# Editing a minibinder against an LpdD-like protein

The starting design is a 67-residue minibinder that sets a helix and three strands against the LpdD-like chaperone-like domain-containing protein of Paucilactobacillus wasatchensis.

Target sequence: MNVVVRFNVTKENYTMTAEVRTVGPDLTITVTGGDNPHVGTITAITDGTDFQTIQYPSHDGRLHKDNFISERIARQIQHHLTGSATVMAGVHVNHITKKQIAAAAPMSDNLAKQINDWLQQHPIEVKQPIYYGKNEQPH

Starting design: MEYRFEEEGNILYVYAKKVKDGKTYKGRLDMYFDDDGEIVDYKMKAKNPSEFKELVKDFIDFVMEFS

The predicted pose of the binder on its target:
């Protein structure tokens, strides 16, 4: 049975929401916010690997840049993972202000902290190694 | 990466700092907006502006998506 939890942060009259879903030892995290929530970028990470990011094209053909959010959160949760995580982001605010632009980084940090606090309070049980395992590279 | 922001009129000052391999990279990105809230220019204030631009590229790209 998978658990789904939501975390919110509101600054400068817009909200970012992180929906965290467990899939065994793994996490899917979807960060949306503003007037047109979507999925613009996907950042894949494990504990001890570099992340990889996919950027989808937008309606005007330019690549989405929500990786600023998805990568920022992925970096902060990486060392708390027991498996893989997929961090998806899509935040759009119509007529965004300078204050709203400036808020994006601390809002992302706030969500990452809420996720990390939750992971520490709800440790994910690691089952049979054949199907679940730590992605760890000893040196 | 640490970010700190200050706003003055139509300018957003973006202070960024990163420590990598014991070396500190820092600078200020000055972003200029028009009265409609659109970005019209940006400038780097850093010891090595080309290096600093690469450091904050993801933030610049993020902001330019709104223009």
């Amino acid at each position: 049975m998978n658990v789904v939890v939501r975390f919110n942060v509101t600054k400068e009259n817009y909200t970012m929401t992180a929906e965290v879903r467990t899939v065994g030892p793994d996490l899917t995290i979807t960060v949306t916010g503003g007037d047109n929530p979507h999925v613009g970028t996907i950042t894949a990470i494990t504990d001890g690997t570099d992340f990889q990011t996919i950027q989808y094209p937008s309606h005007d053909g330019r690549l989405h840049k929500d990786n600023f959010i998805s990568e920022r959160i992925a970096r902060q949760i990486q060392h708390h993972l027991t498996g893989s995580a997929t961090v998806m982001a899509g935040v759009h605010v119509n007529h965004i202000t300078k204050k709203q632009i400036a808020a994006a980084a601390p809002m992302s940090d706030n969500l990452a902290k809420q996720i990390n606090d939750w992971l520490q309070q709800h440790p994910i049980e690691v089952k049979q190694p054949i199907y679940y395992g730590k992605n760890e590279q000893p040196h | 990466m640490e970010y700190r922001f200050e706003e003055e009129g139509n300018i957003l000052y973006v202070y960024a700092k990163k420590v990598k391999d014991g070396k500190t990279y820092k600078g200020r990105l000055d972003m200029y907006f028009d009265d409609d809230g659109e970005i019209v220019d940006y400038k780097m204030k850093a010891k090595n502006p080309s290096e600093f631009k690469e450091l904050v590229k993801d933030f610049i790209d993020f902001v330019m998506e709104f223009s």

The binder's helix lies across target Phe68, Ile69 and Ile101, all in helices, and reaches the target loops bearing His64, Lys65 and Ile96. Its strands mainly meet the target's helical stretch from Lys98 to Ala105, while its N-terminal end rests against target Arg72. All structures and outcomes here come from computation, not from experiment. Each design is made from, and compared with, the best one so far, called the reference.

1. What does F33L do in the binder's third strand? It gives a far poorer predicted binder. Binder Phe33 lies against target Lys98 and Ile101, and with leucine the binder cannot be placed reliably. A smaller, branched side chain may be unable to cover the surface that the flat ring spans.

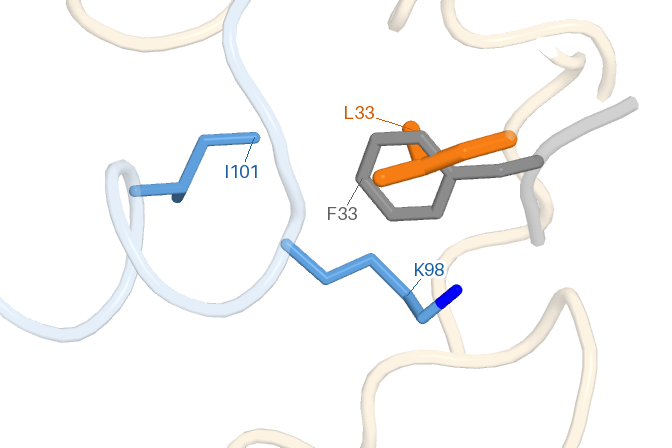
F33L beside target Lys98 and Ile101, with the old side chain in gray, the new one in orange and target residues in blue. Only one of the repeated predictions is pictured each time, with dashes for its possible hydrogen bonds; the text counts only contacts that most of the models share.

2. How does D58S, which removes a charge from the binder's helix, fare? It is predicted to impair binding severely. Binder Asp58 sits near the like-charged target Glu71, so serine might have relieved a repulsion, yet no dependable binding arrangement emerges. The contacts do not explain this loss.

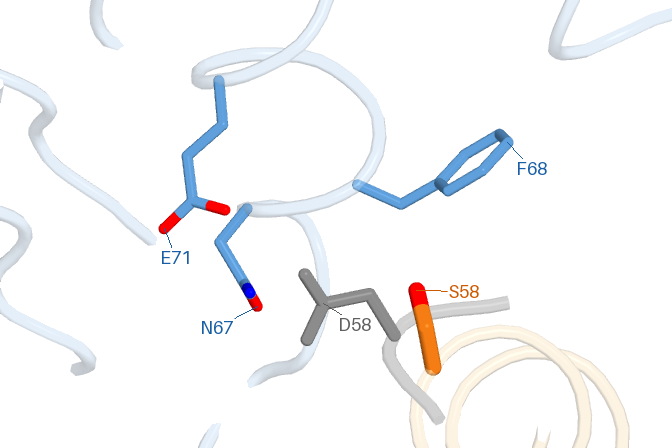
D58S laid onto the earlier design's pose, with target Asn67, Phe68 and Glu71.

3. What happens when F62Q puts a polar amide on the same helix? The design is expected to be a much weaker binder. Binder Phe62 nestles among target Phe68, Ile69 and Ala104, and with glutamine the complex becomes uncertain. An amide that favors water probably suits this nonpolar patch poorly.

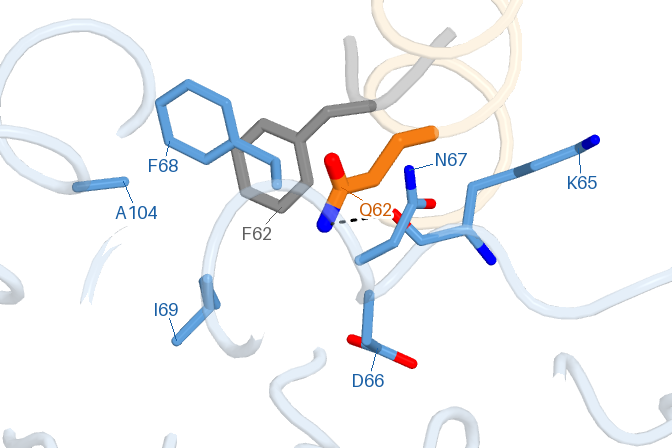
F62Q among target residues including Phe68, Ile69 and Ala104.

4. What about F62L, which keeps that position hydrophobic? It is expected to reduce affinity sharply. Again the binder finds no well-defined placement, which suggests that the patch around target Phe68 and Ile69 needs the size or shape of the ring as well as its nonpolar character.

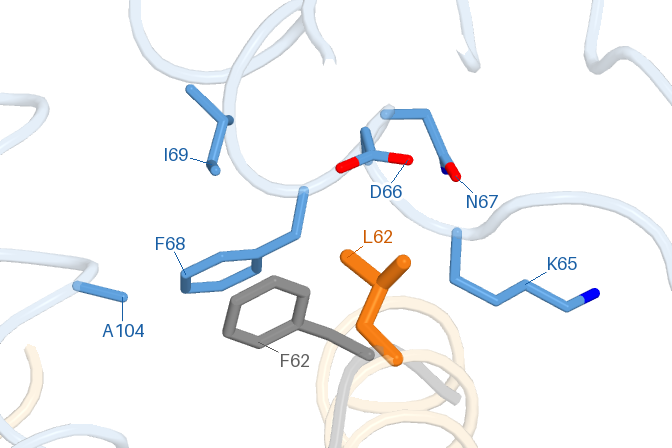
F62L superimposed on the earlier design's pose, near target Phe68, Ile69 and Ala104.

5. What follows from E7Q in the first strand? The result is a poorer predicted binder. Binder Glu7 forms salt bridges with target Lys98 and Lys99. Glutamine still touches Lys98 but makes neither bridge, and the backbone hydrogen bond from binder Gly9 to that lysine disappears too. Since the two side chains are similar in size, charge is the likely difference.

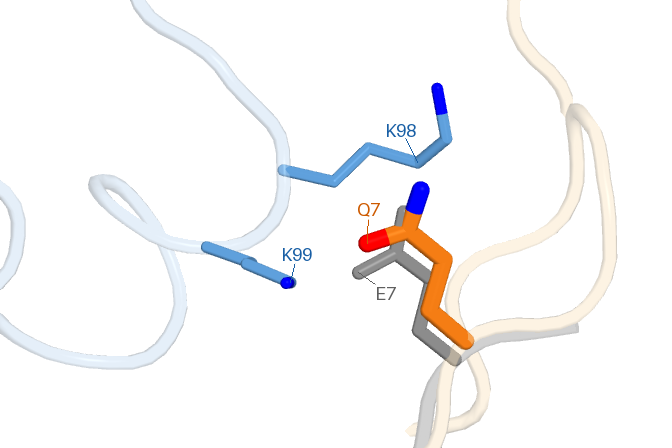
E7Q with target Lys98 and Lys99.

6. How does the design respond to F59A in its helix? Predicted binding is greatly impaired. Binder Phe59 touches both target Phe68 and Ile101, linking two separate stretches of the target. With alanine there is no trustworthy model of the complex, plausibly because a lone methyl group leaves that space unfilled.

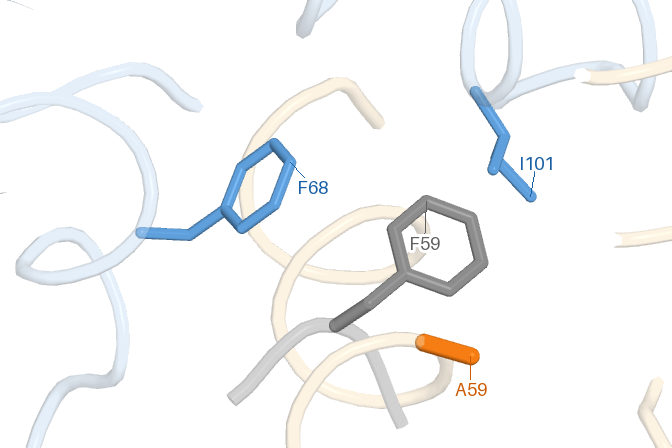
F59A laid onto the earlier design's pose, with target Phe68 and Ile101.

7. Where does F59L, a smaller change in bulk, leave the design? It is expected to be a weaker binder than the reference. Binder Leu59 keeps the contact with target Phe68 but no longer reaches Ile101. Elsewhere, binder Asp58 gains a hydrogen bond to target Asn67, and binder Glu7 loses its salt bridge to target Lys99. Leucine seems to do only part of the ring's job.

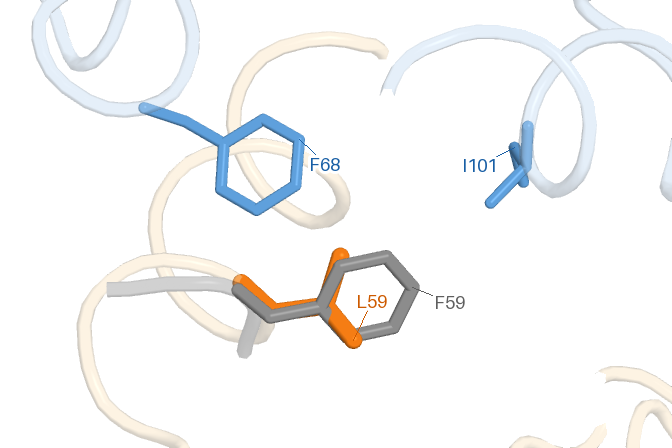
F59L beside target Phe68 and Ile101.

8. What is the effect of F5I in the first strand? A large drop in affinity is expected. Binder Phe5 covers target Ala102 and Ala105, whose short side chains leave room for a broad ring. Isoleucine, branched close to the backbone, may fit that surface badly, and the binder's position becomes doubtful.

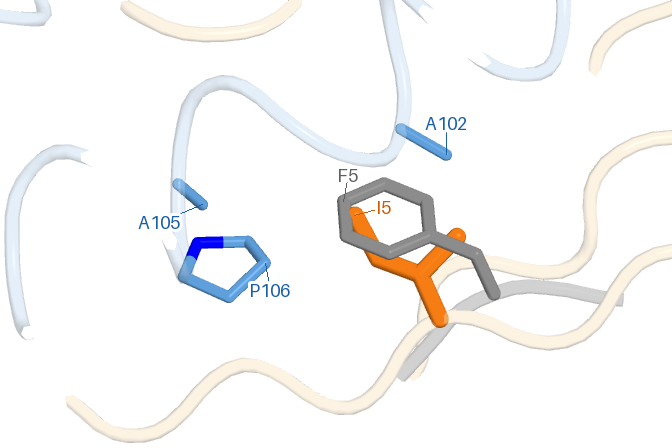
F5I with target Ala102, Ala105 and Pro106.

9. How does F62M, with its long, flexible side chain, compare with the reference? It is a far poorer predicted binder. Methionine can often adapt to a hydrophobic pocket, but here it yields no convincing complex. This strengthens the inference that target Phe68, Ile69 and Ala104 favor a rigid aromatic partner.

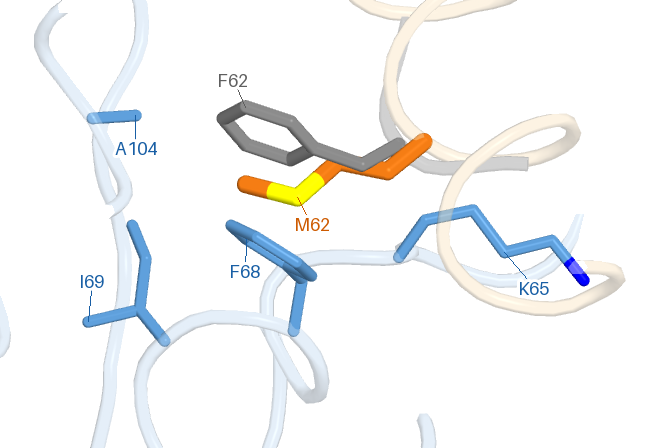
F62M superimposed on the earlier design's pose, with target Lys65, Phe68, Ile69 and Ala104.

10. What does F66V do near the end of the binder's helix? It is predicted to improve binding, and this design becomes the reference. Binder Phe66 touches target His92 and Ile96, whereas valine keeps Ile96 and trades His92 for Ile101. Binder Asp58 also comes against target Phe68, while binder Leu12 leaves target Lys98. A compact aliphatic group may let the helix settle more comfortably against the two isoleucines.

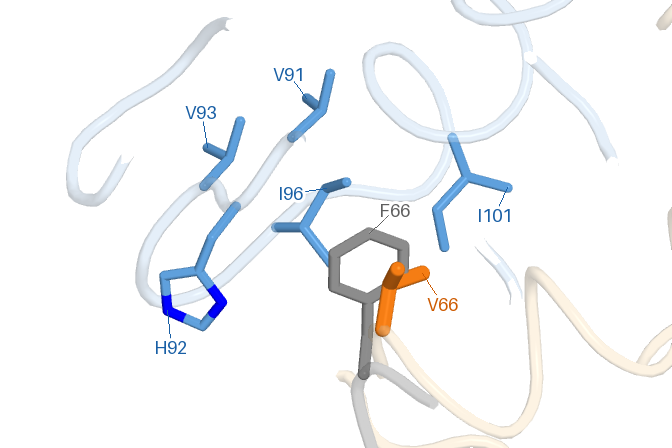
F66V among target residues including His92, Ile96 and Ile101.

11. With Val66 in place, what comes of the charge reversal E65K next door? The design is expected to be a much weaker binder. Binder Glu65 leans on target His64 and Lys65, hydrogen bonding to the histidine and to the lysine's backbone, despite the nearby negative charge of target Asp66. The new lysine makes no consistent contact, perhaps because target Lys65 repels it. Binder Val66 also loses target Ile101, although binder Leu12 regains target Lys98.

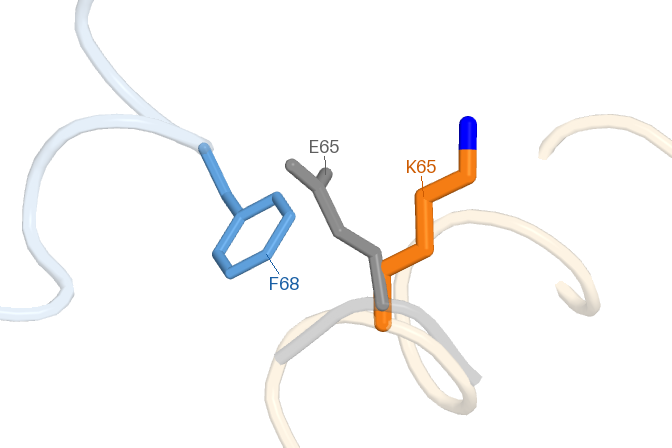
E65K with the old binder laid onto the new pose and target Phe68 drawn.

12. And what of the neutral edit E65Q? It is expected to reduce affinity, though less than lysine does. Binder Gln65 rests on target Lys65 but gives up both hydrogen bonds and the contact with target His64, while binder Leu12 again meets target Lys98. A looser hold on the target's loop could account for both results at this position.

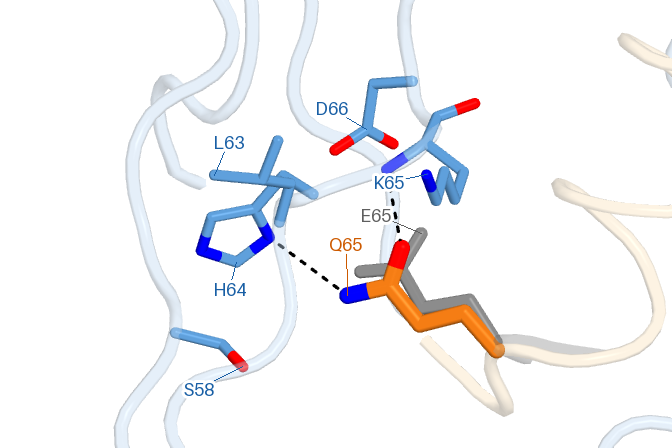
E65Q with target Ser58, Leu63, His64, Lys65 and Asp66.

13. What difference does one added hydroxyl make in F5Y? It is predicted to impair binding greatly. The ring that covers target Ala102 and Ala105 is retained, yet the binder has no reliable placement. The hydroxyl may be crowded, or buried without a partner. Taken with isoleucine, this points to a surface that selects for both shape and nonpolarity.

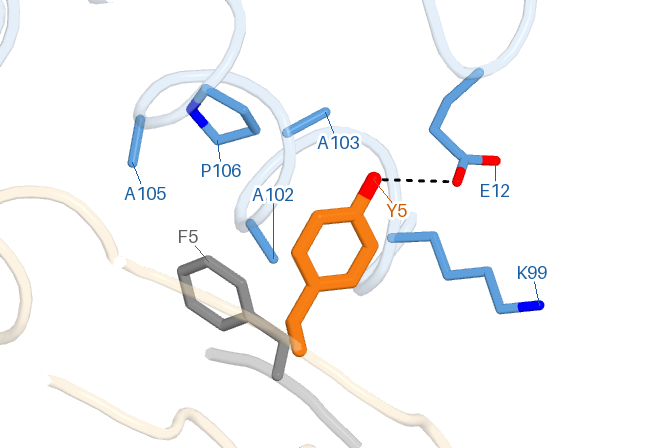
F5Y among target residues including Glu12, Ala102, Ala105 and Pro106.

14. How does the same exchange play out in the third strand, as F33Y? This too is a far poorer predicted binder. The contacts of binder Phe33 with target Lys98 and Ile101 give way to an ill-defined complex. As neither leucine nor tyrosine substitutes, the site appears to prefer a plain aromatic ring.

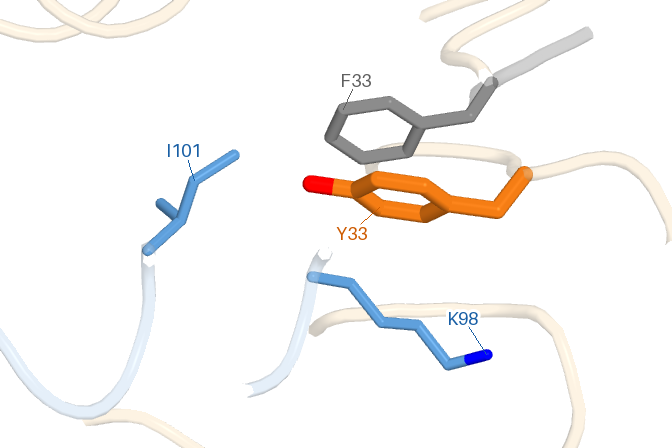
F33Y beside target Lys98 and Ile101.

15. What happens when V63A trims a side chain on the helix? The edit is expected to enhance affinity, and it joins F66V in the reference. Binder Val63 presses on target Ile101, which alanine only grazes, while binder Phe62 gains a contact with target Lys65. Less bulk here may let neighboring side chains seat better.

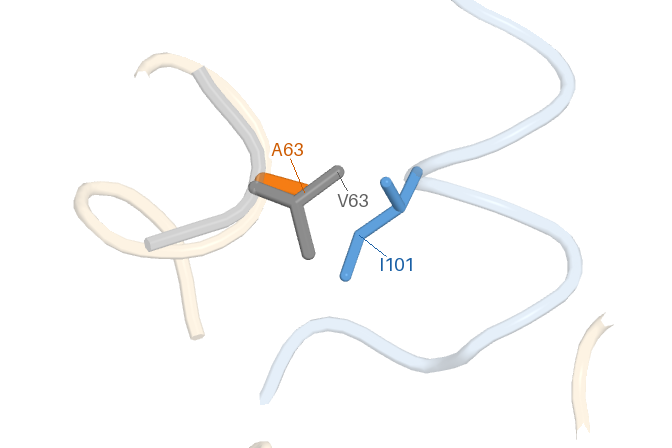
V63A beside target Ile101.

16. What does E65F bring, exchanging an acid for an aromatic ring? It makes a better predicted binder and is carried into the reference. The hydrogen bonds of binder Glu65 are gone, but so is its like-charge pairing with target Asp66. Binder Phe65 spreads over target Ser58, Arg62, Leu63, His64 and Lys65, and makes a backbone hydrogen bond to that arginine. Set beside lysine and glutamine, this suggests that broad contact with the loop matters more than negative charge.

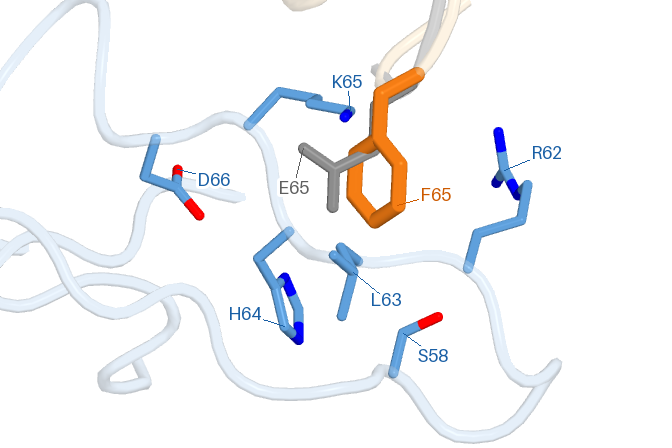
E65F with target Ser58 and the stretch from Arg62 to Asp66.

17. How does F62M behave now that three neighbors have changed? It is expected to be a much weaker binder than the reference. Binder Phe62 by now touches target Lys65, Phe68, Ile69, Ile101 and Ala104, and methionine retains only Phe68 and Ile69. Its slender chain apparently cannot fill the space that the ring occupies.

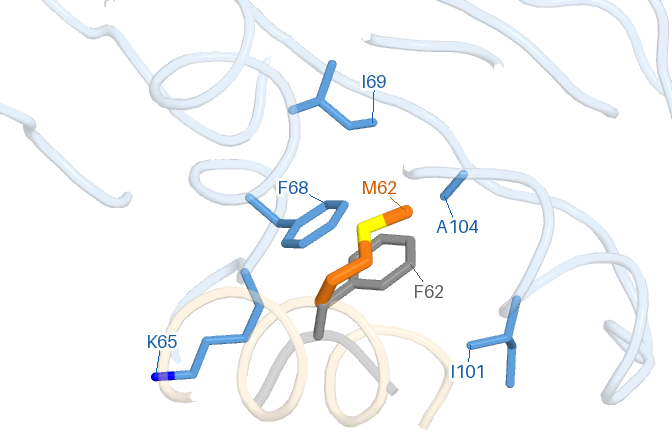
F62M with target Lys65, Phe68, Ile69, Ile101 and Ala104.

The best design overall is V63A/E65F/F66V. It is a far better predicted binder than the starting design, and its interface is modelled with confidence.

Final design: MEYRFEEEGNILYVYAKKVKDGKTYKGRLDMYFDDDGEIVDYKMKAKNPSEFKELVKDFIDFAMFVS

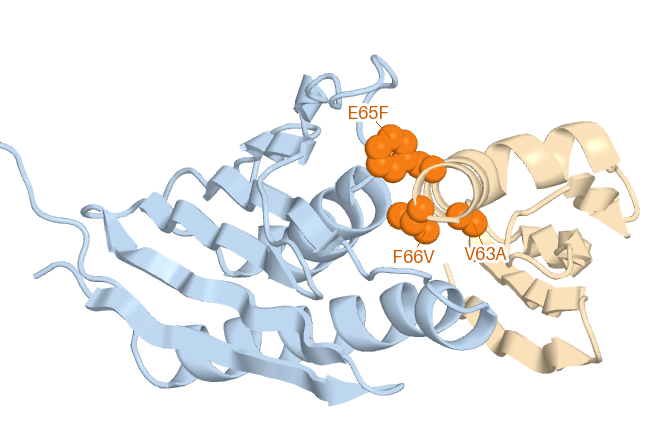
The whole final complex, with the target in pale blue, the binder in pale orange and the side chains that differ from the start as orange spheres.

For this target, the predictions favor a core of binder phenylalanines: Phe5 over target Ala102 and Ala105, Phe33 against target Lys98 and Ile101, and Phe59 and Phe62 on the hydrophobic patch around target Phe68 and Ile101. They also favor an acid at binder position 7 to pair with target Lys98 and Lys99, and aspartate over serine at binder position 58, for reasons that remain unclear.

Toward the end of the binder's helix, the preference is for small nonpolar side chains at positions 63 and 66, near target Ile101, and a broad ring at position 65 to cover the target's loop around His64. The changes they argue against in the binder are nonaromatic replacements for the core phenylalanines, tyrosine at 5 or 33, loss of the charge at 7, and lysine or glutamine at 65.